This site asks a small binder to satisfy opposite charges and exposed nonpolar groups at once. Acidic loops lie near lysine and arginine side chains, with aromatic rings, prolines and leucines among them. The target is a family 3 solute-binding protein from Pseudomonadaceae, and the binder is a helical miniprotein of 64 residues. All structures and binding outcomes here are computed predictions, with nothing measured.

Target sequence: MTIRLLLPLTISLLLSGLASAAPVQLVTGDDYAPFTDRELPQGGMLTELVQQALLQAGHQPKLSWLPWKRGYQATLRGQFDATFPYLKTAEREADYLFSAPLYEITQRLFSRVDDALEPDKLKQLAGKRICVPLGWQPAPRVSELLAAGKLHVHQPQDLTTCARLIDMGRDDFFIADSLLGERAIHLSGVSRQRFHVSRQAVGSHTLHFLVPRKRADAQQLLDAFDGGLRRLRDSGEYQRILDAHREHALRAE

Starting binder: DAEELAQNMLDVMKKRFKDDKETFPQYKKMKSEFEKFVKEGDEEALEKLLNKMKKIFKKYQSYP

A model of the two together, with the target as the first chain:
């Protein structure tokens, strides 16, 4: 008679506690060294910062790697909890909440030392050829000059190829964050002494961690991330991670 | 030269598309076409393939 009814209920209660500890699902893209690349230590500088900020906030990150547009759209559809890193734009802000800045990029103009160019001297740039890696989005000012026929463009696969083309006289300049530009020259095998880096910045922009607005806990996740990032900054761990990745980026591979 | 550029793009696509079931089959198809056109010495087909690679790359790639 009735001995079968009480054992299954206790197991169900124990499983409820485990479900509340689900990982934070992240997605990012490759080939943005030193910031994000699956082949870099810890997946790159910004990848490590994001993971450590979430760990500081008591979250367990789980990282996936997709093509940039694939990851961006998949996160909007709810496949991932967050994506990174992205510049702030009005279009992106309509879809995503943006963290405090992960990193500030300062873009400079790189040219040959014997044809040194500065971004504030427009006459110097007229008729020149900018090297813009395929898939890169040029700054709005550069896009305007290209549309007006004031610049020519060449779109090789990567920034290292841009450095070689500039040395060969095939292209005149590229615009990049100082760390990306210096790394590209280093990997090109061309002497750094053959290049001029502009004294004037082209611009400064910030890179962010993005949480889709449609996520039910979007603001709570963002606030947790910002709190963790602030703790990394205050403890000196943020700077240690930056310095380690900067040093790695300038070593030969 | 179109062959060197196409090989470089295939190497990048292999890495980026590796874990994506939508784009990895596209990479494999273009890799097969590349190997065929190189073996045949068909430079015109290689240039067309390179342009196709650039379009697919732009479709899925927008750096942050």
């Amino acid at each position: 008679m009735t001995i079968r009814l009480l054992l299954p209920l206790t197991i169900s209660l124990l499983l409820s506690g485990l479900a509340s500890a689900a990982p934070v699902q992240l997605v990012t893209g490759d080939d943005y060294a030193p910031f994000t690349d699956r082949e870099l230590p810890q997946g790159g500088m910004l990848t490590e910062l994001v993971q450590q900020a979430l760990l500081q906030a008591g979250h367990q990150p789980k990282l996936s790697w997709l093509p940039w547009k694939r990851g961006y759209q998949a996160t909007l559809r709810g496949q991932f909890d967050a994506t990174f890193p992205y510049l702030k734009t009005a279009e992106r802000e309509a879809d995503y909440l943006f963290s405090a800045p992960l990193y500030e990029i300062t873009q400079r103009l790189f040219s040959r030392v014997d044809d040194a160019l500065e971004p504030d001297k427009l006459k110097q740039l007229a008729g020149k050829r900018i090297c813009v890696p395929l898939g890169w989005q040029p700054a709005p000012r550069v896009s305007e000059l290209l549309a007006a026929g004031k610049l020519h463009v060449h779109q090789p696969q990567d920034l290292t190829t841009c450095a070689r083309l500039i040395d060969m006289g095939r292209d005149d300049f590229f615009i990049a964050d100082s760390l990306l530009g210096e790394r590209a020259i280093h990997l090109s095998g061309v002497s750094r002494q053959r290049f001029h880096v502009s004294r004037q910045a082209v611009g400064s922009h910030t890179l962010h961690f993005l949480v889709p607005r449609k996520r039910a806990d979007a603001q709570q996740l963002l606030d947790a991330f910002d709190g963790g990032l602030r703790r990394l900054r205050d403890s000196g761990e943020y700077q240690r991670i930056l310095d380690a990745h900067r040093e790695h980026a300038l070593r030969a591979e | 030269d179109a062959e060197e550029l196409a090989q470089n793009m295939l190497d990048v696509m292999k890495k980026r598309f590796k874990d994506d079931k939508e784009t990895f089959p596209q990479y494999k198809k273009m890799k097969s076409e590349f190997e065929k056109f190189v073996k045949e010495g068909d430079e015109e087909a290689l240039e067309k393939l390179l342009n196709k690679m650039k379009k697919i790359f732009k479709k899925y790639q927008s750096y942050p």

Each trial is compared with the working design, the best so far, which is initially this starting binder.

## Trial 1: position 60

For this binder, Y to R at position 60 is predicted to hinder binding greatly. Y60, in the third helix, rests against target R70 and forms a backbone hydrogen bond with target K69. With arginine, the complex cannot be modelled reliably. A positive charge beside those basic residues is a plausible cause.

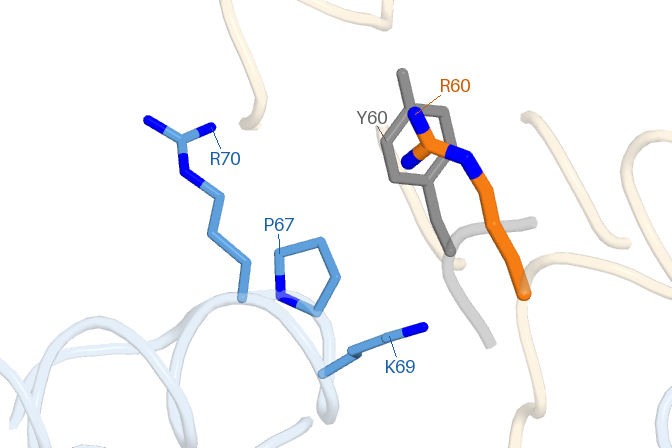
Y to R at position 60 beside P67, K69 and R70, with the old side chain gray, the new one orange and target residues blue. Each close-up shows one of several predicted models, with close polar atoms joined by dashes; only those that persist from model to model count as bonds in the text.

## Trial 2: position 20

With D to E at position 20 applied, predicted binding is sharply reduced. Binder D20, in the loop after the first helix, lies against target L66, P67 and R70 and forms a salt bridge with R70. Glutamate keeps the charge but yields no dependable placement, suggesting that side-chain length matters here.

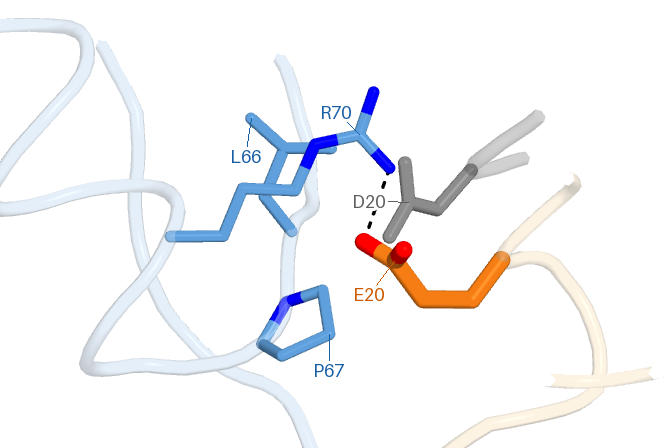
D to E at position 20, with target L66, P67 and R70.

## Trial 3: position 61

The change of Q to I at position 61 is predicted to hurt binding. In the binder's tail, Q61 contacts target W68, whereas isoleucine only grazes target G135. Elsewhere, the salt bridge to target E39 passes from binder K15 to K18, and new contacts with target L134 and Q157 do not compensate. A branched, nonpolar residue may fit this position poorly.

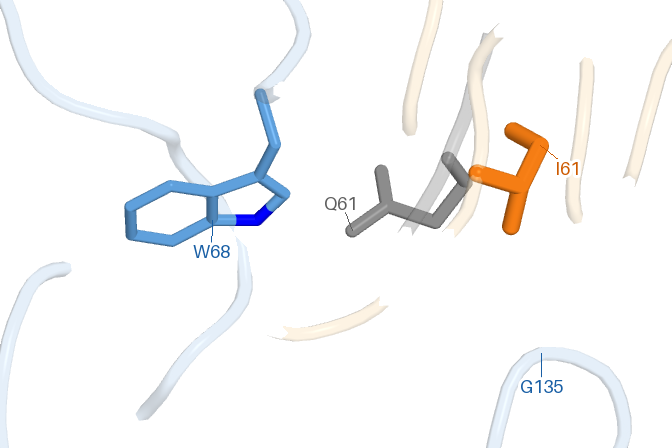
Q to I at position 61, with target W68 and G135.

## Trial 4: positions 54 and 60

For this binder, K to F at position 54 with Y to F at position 60 is predicted to hinder binding. In the third helix, K54 touches target L134 and Y60 meets target K69 and R70. The pair removes a charge and a hydroxyl, but the resulting model is too uncertain to show which matters.

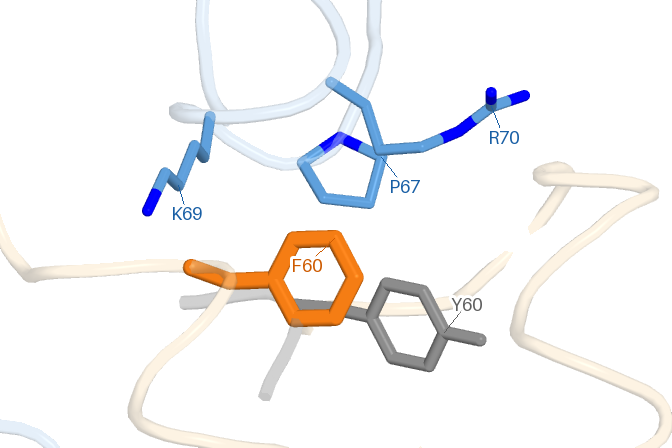
Y to F at position 60, with target P67, K69 and R70.

## Trial 5: positions 1 and 61

With D to S at position 1 and Q to N at position 61 applied, predicted binding is enhanced. Position 1 has no lasting target contact either way. Where Q61 simply leans on target W68, the shorter N61 hydrogen bonds to the W68 backbone and to target D31, and touches target P67. A better-placed amide is the likelier explanation, although neither replacement is tested alone. Both enter the working design.

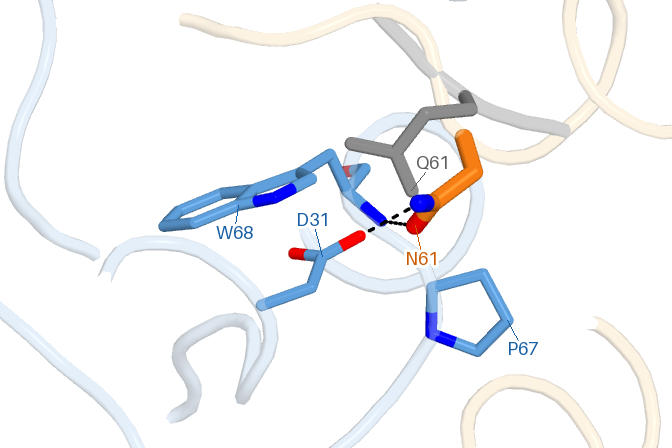
Q to N at position 61, with target D31, P67 and W68.

## Trial 6: position 9

The change of M to L at position 9 is predicted to hurt binding. Both side chains reach target L134 from the first helix. However, binder F57 and K58 lose contact with L134, while binder N8 gains one with target Q157. Branched leucine may disturb its neighbours in this sequence context.

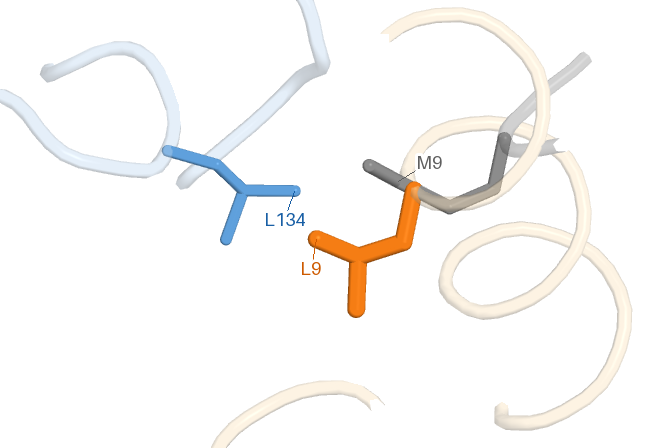
M to L at position 9, with target L134.

## Trial 7: position 20

For this binder, D to W at position 20 is predicted to hinder binding severely. Tryptophan removes the charge that pairs with target R70 and adds bulk beside target L66 and P67. No trustworthy arrangement emerges. Together with the glutamate result, this suggests a need for a short acidic residue.

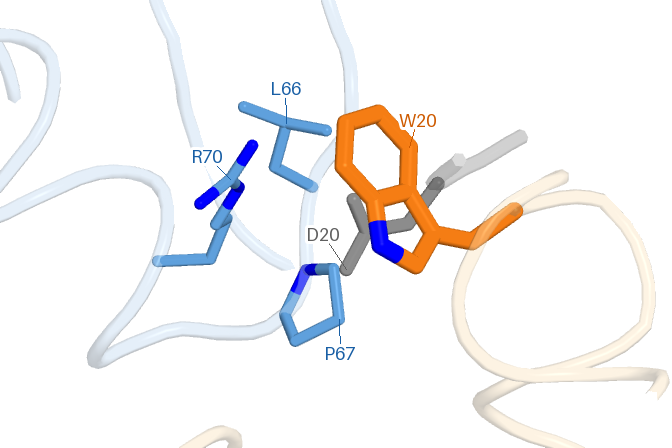
D to W at position 20, with target L66, P67 and R70.

## Trial 8: position 23

With T to E at position 23 applied, predicted binding is greatly reduced. T23, in the binder's second helix, touches target R70. Glutamate offers a complementary charge, yet leaves the binder's placement uncertain. It may crowd binder D20 and E22, acids already gathered at that arginine.

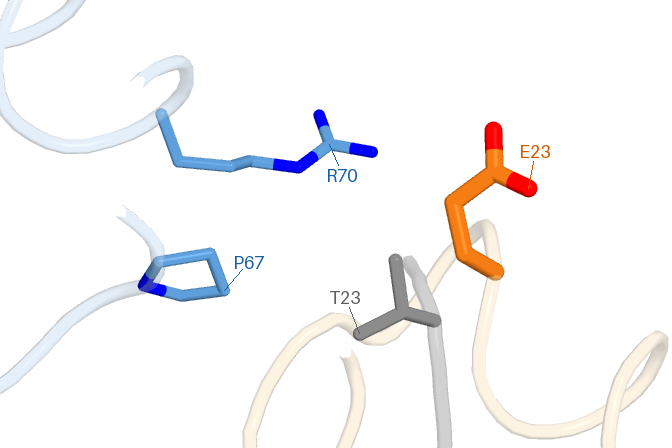
T to E at position 23, with target P67 and R70.

## Trial 9: positions 57 and 59

The change of F to W at position 57 with K to R at position 59 is predicted to hurt binding badly. In the third helix, F57 sits against target L134 and K59 brushes target K69. Both replacements keep their chemical class while adding bulk, but without a reliable model neither can be singled out.

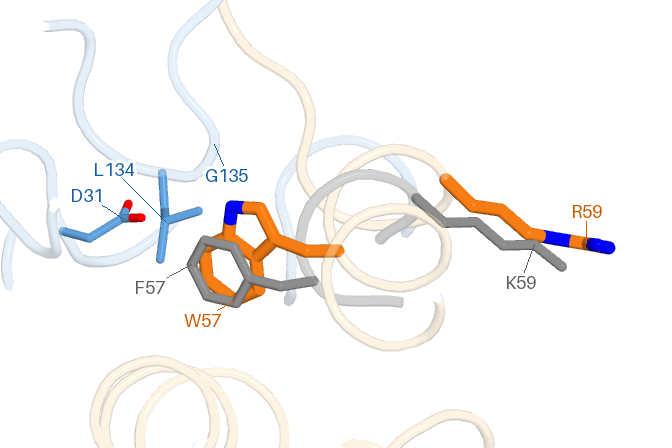
F to W at position 57 and K to R at position 59, with target D31, L134 and G135.

## Trial 10: positions 18 and 63

For this binder, K to D at position 18 with Y to H at position 63 is predicted to hinder binding. K18, in the first helix, sits close to the like-charged target R38, and aspartate loses that contact without forming a salt bridge.

In the tail, Y63 hydrogen bonds to target D31 and nestles against target W68, G135 and W136. Histidine keeps W136 and the backbone bond to G135 and meets target Y32, but loses D31 and W68. Binder P64 also leaves target P85. The smaller ring may be costly, though the replacements are not separated.

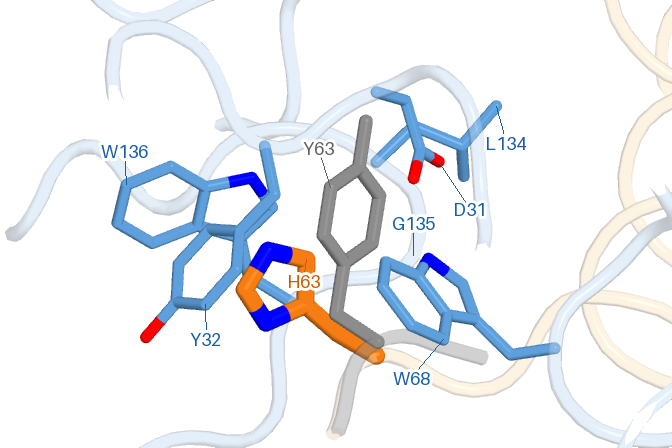
Y to H at position 63, with target D31, Y32, W68, L134, G135 and W136.

## Trial 11: positions 15 and 17

With K to R at position 15 and F to W at position 17 applied, predicted binding is reduced. Both lie in the first helix. K15 forms salt bridges with target D37 and E39, while arginine retains only D37. Either ring at position 17 touches target P67. Binder N61 also loses P67 and its bond to the target W68 backbone, so either larger residue could be unsettling the tail.

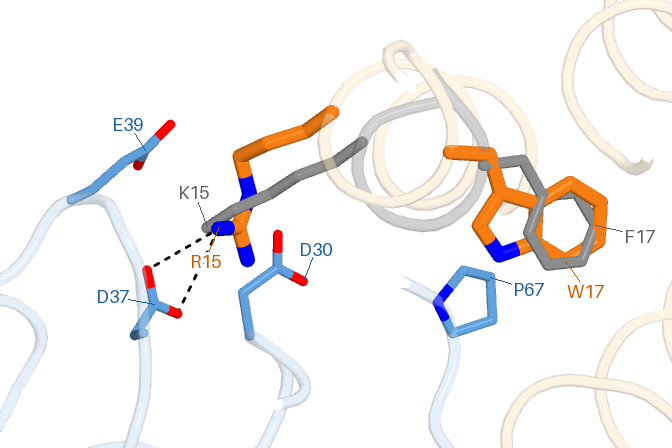
K to R at position 15 and F to W at position 17, with target D30, D37, E39 and P67.

## Trial 12: position 58

The change of K to L at position 58 is predicted to help binding. Leucine keeps this third-helix position against target L134 and adds a hydrogen bond from its backbone to target K69. Binder K15 gains a salt bridge with target D30, although N61 loses its P67 contact and W68 backbone bond. A nonpolar side chain probably suits L134 better than a charged one. L58 joins the working design.

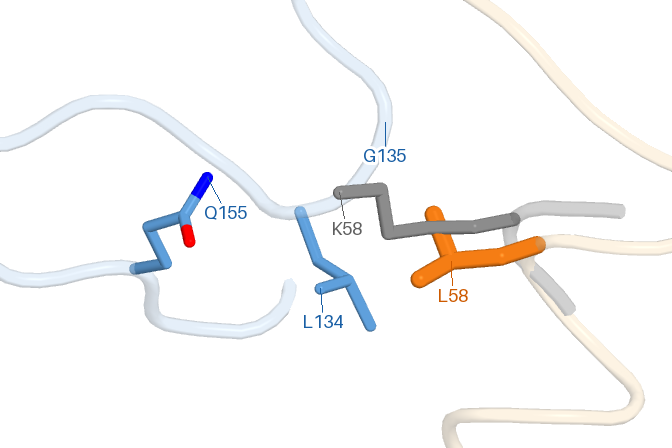
K to L at position 58, with target L134, G135 and Q155.

## Trial 13: position 16

For this binder, R to V at position 16 is predicted to help binding greatly. R16, in the first helix, forms a salt bridge with target D31 and hydrogen bonds to the target backbone at D30 and D31. Valine gives these up and settles against target P67.

Binder N61 regains its bond to the target W68 backbone and S62 gains one to target Q137, while E22 loses its salt bridge with target R70. A compact nonpolar residue may let the tail seat better, outweighing the lost charge pairs. V16 is carried forward.

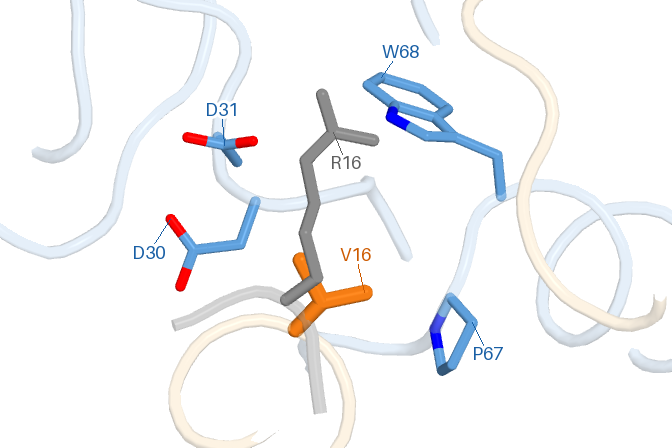
R to V at position 16, with target D30, D31, P67 and W68.

## Trial 14: position 9

With M to L at position 9 applied to the updated working design, predicted binding is roughly maintained. Leucine again contacts target L134, this time without changing other contacts. Its earlier cost therefore seems to depend on context, perhaps on position 58 or 16. The working design retains M9.

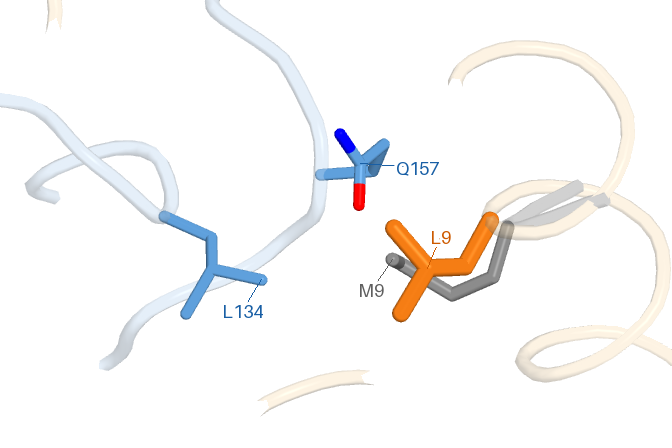
M to L at position 9, with target L134 and Q157.

## Trial 15: positions 9 and 63

The change of M to L at position 9 with Y to S at position 63 is predicted to hurt binding. L9 still touches target L134. Serine hydrogen bonds to the target G135 backbone but loses tyrosine's contacts with target D31, Y32, W68 and W136. Binder S62 also lets go of target K69 and Q137. Since L9 alone is about neutral in this design, losing tyrosine is the probable cause.

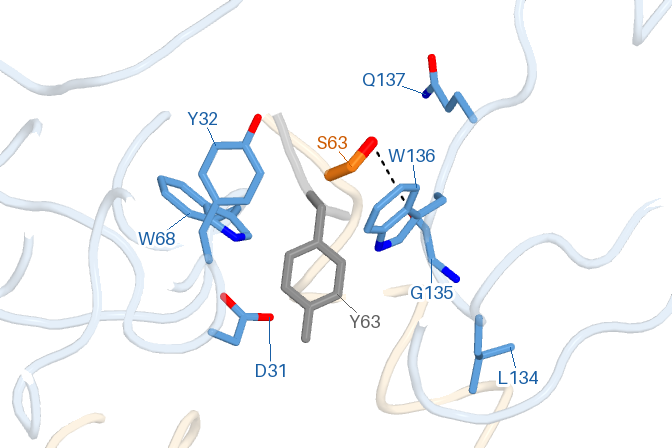
Y to S at position 63, with target D31, Y32, W68, L134, G135, W136 and Q137.

## Trial 16: position 60

For this binder, Y to I at position 60 is predicted to hinder binding greatly. Isoleucine preserves the target R70 contact and the backbone bond to target K69, and also touches target P67. Binder L58 and S62 lose their K69 contacts, however, while salt bridges appear elsewhere. These shifts do not fully explain so large a drop. Tyrosine's flat, uncharged ring may suit R70 better than either isoleucine or arginine.

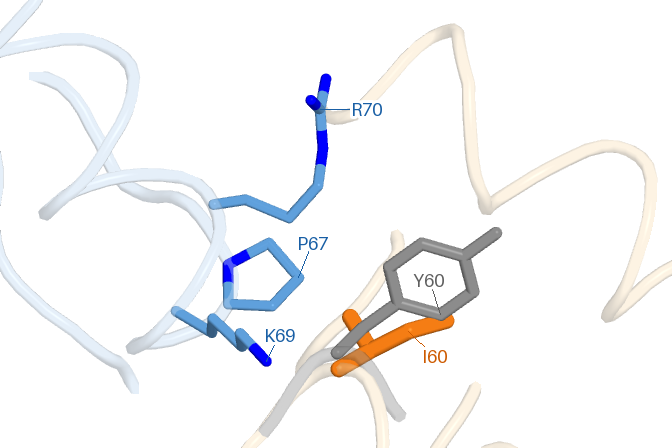
Y to I at position 60, with target P67, K69 and R70.

## What the predictions favor

The best design comes from trial 13 and carries S1, V16, L58 and N61. It has a confidently modelled interface and far better predicted binding than the start.

Final binder: SAEELAQNMLDVMKKVFKDDKETFPQYKKMKSEFEKFVKEGDEEALEKLLNKMKKIFLKYNSYP

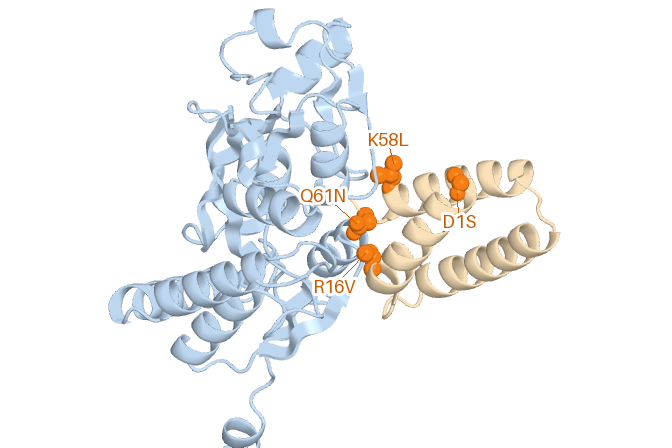
The whole final complex, with the target pale blue, the binder pale orange and side chains that differ from the start as orange spheres.

The predictions favor nonpolar binder side chains against the target's nonpolar patches: V16 beside F17 at target P67, and L58 with M9 and F57 at target L134. Leucine is tolerated at position 9 in the final context.

In the binder's tail, they favor tyrosine at position 63, reaching target D31, Y32, W68 and W136, with P64 alongside. A short amide at position 61 appears to suit the target W68 backbone. Around target R70, they favor keeping binder D20, T23 and Y60. Binder K15 serves target D30, D37 and E39, though its value is not tested alone.

The replacements to avoid are larger residues at position 20, glutamate at 23, arginine or isoleucine at 60, isoleucine at 61 and, probably, smaller residues at 63. Enlarging positions 15 and 17 together, or 57 and 59 together, is also disfavored. Charge matching alone is a poor guide here, since the largest predicted gain comes from trading a salt-bridging arginine for valine.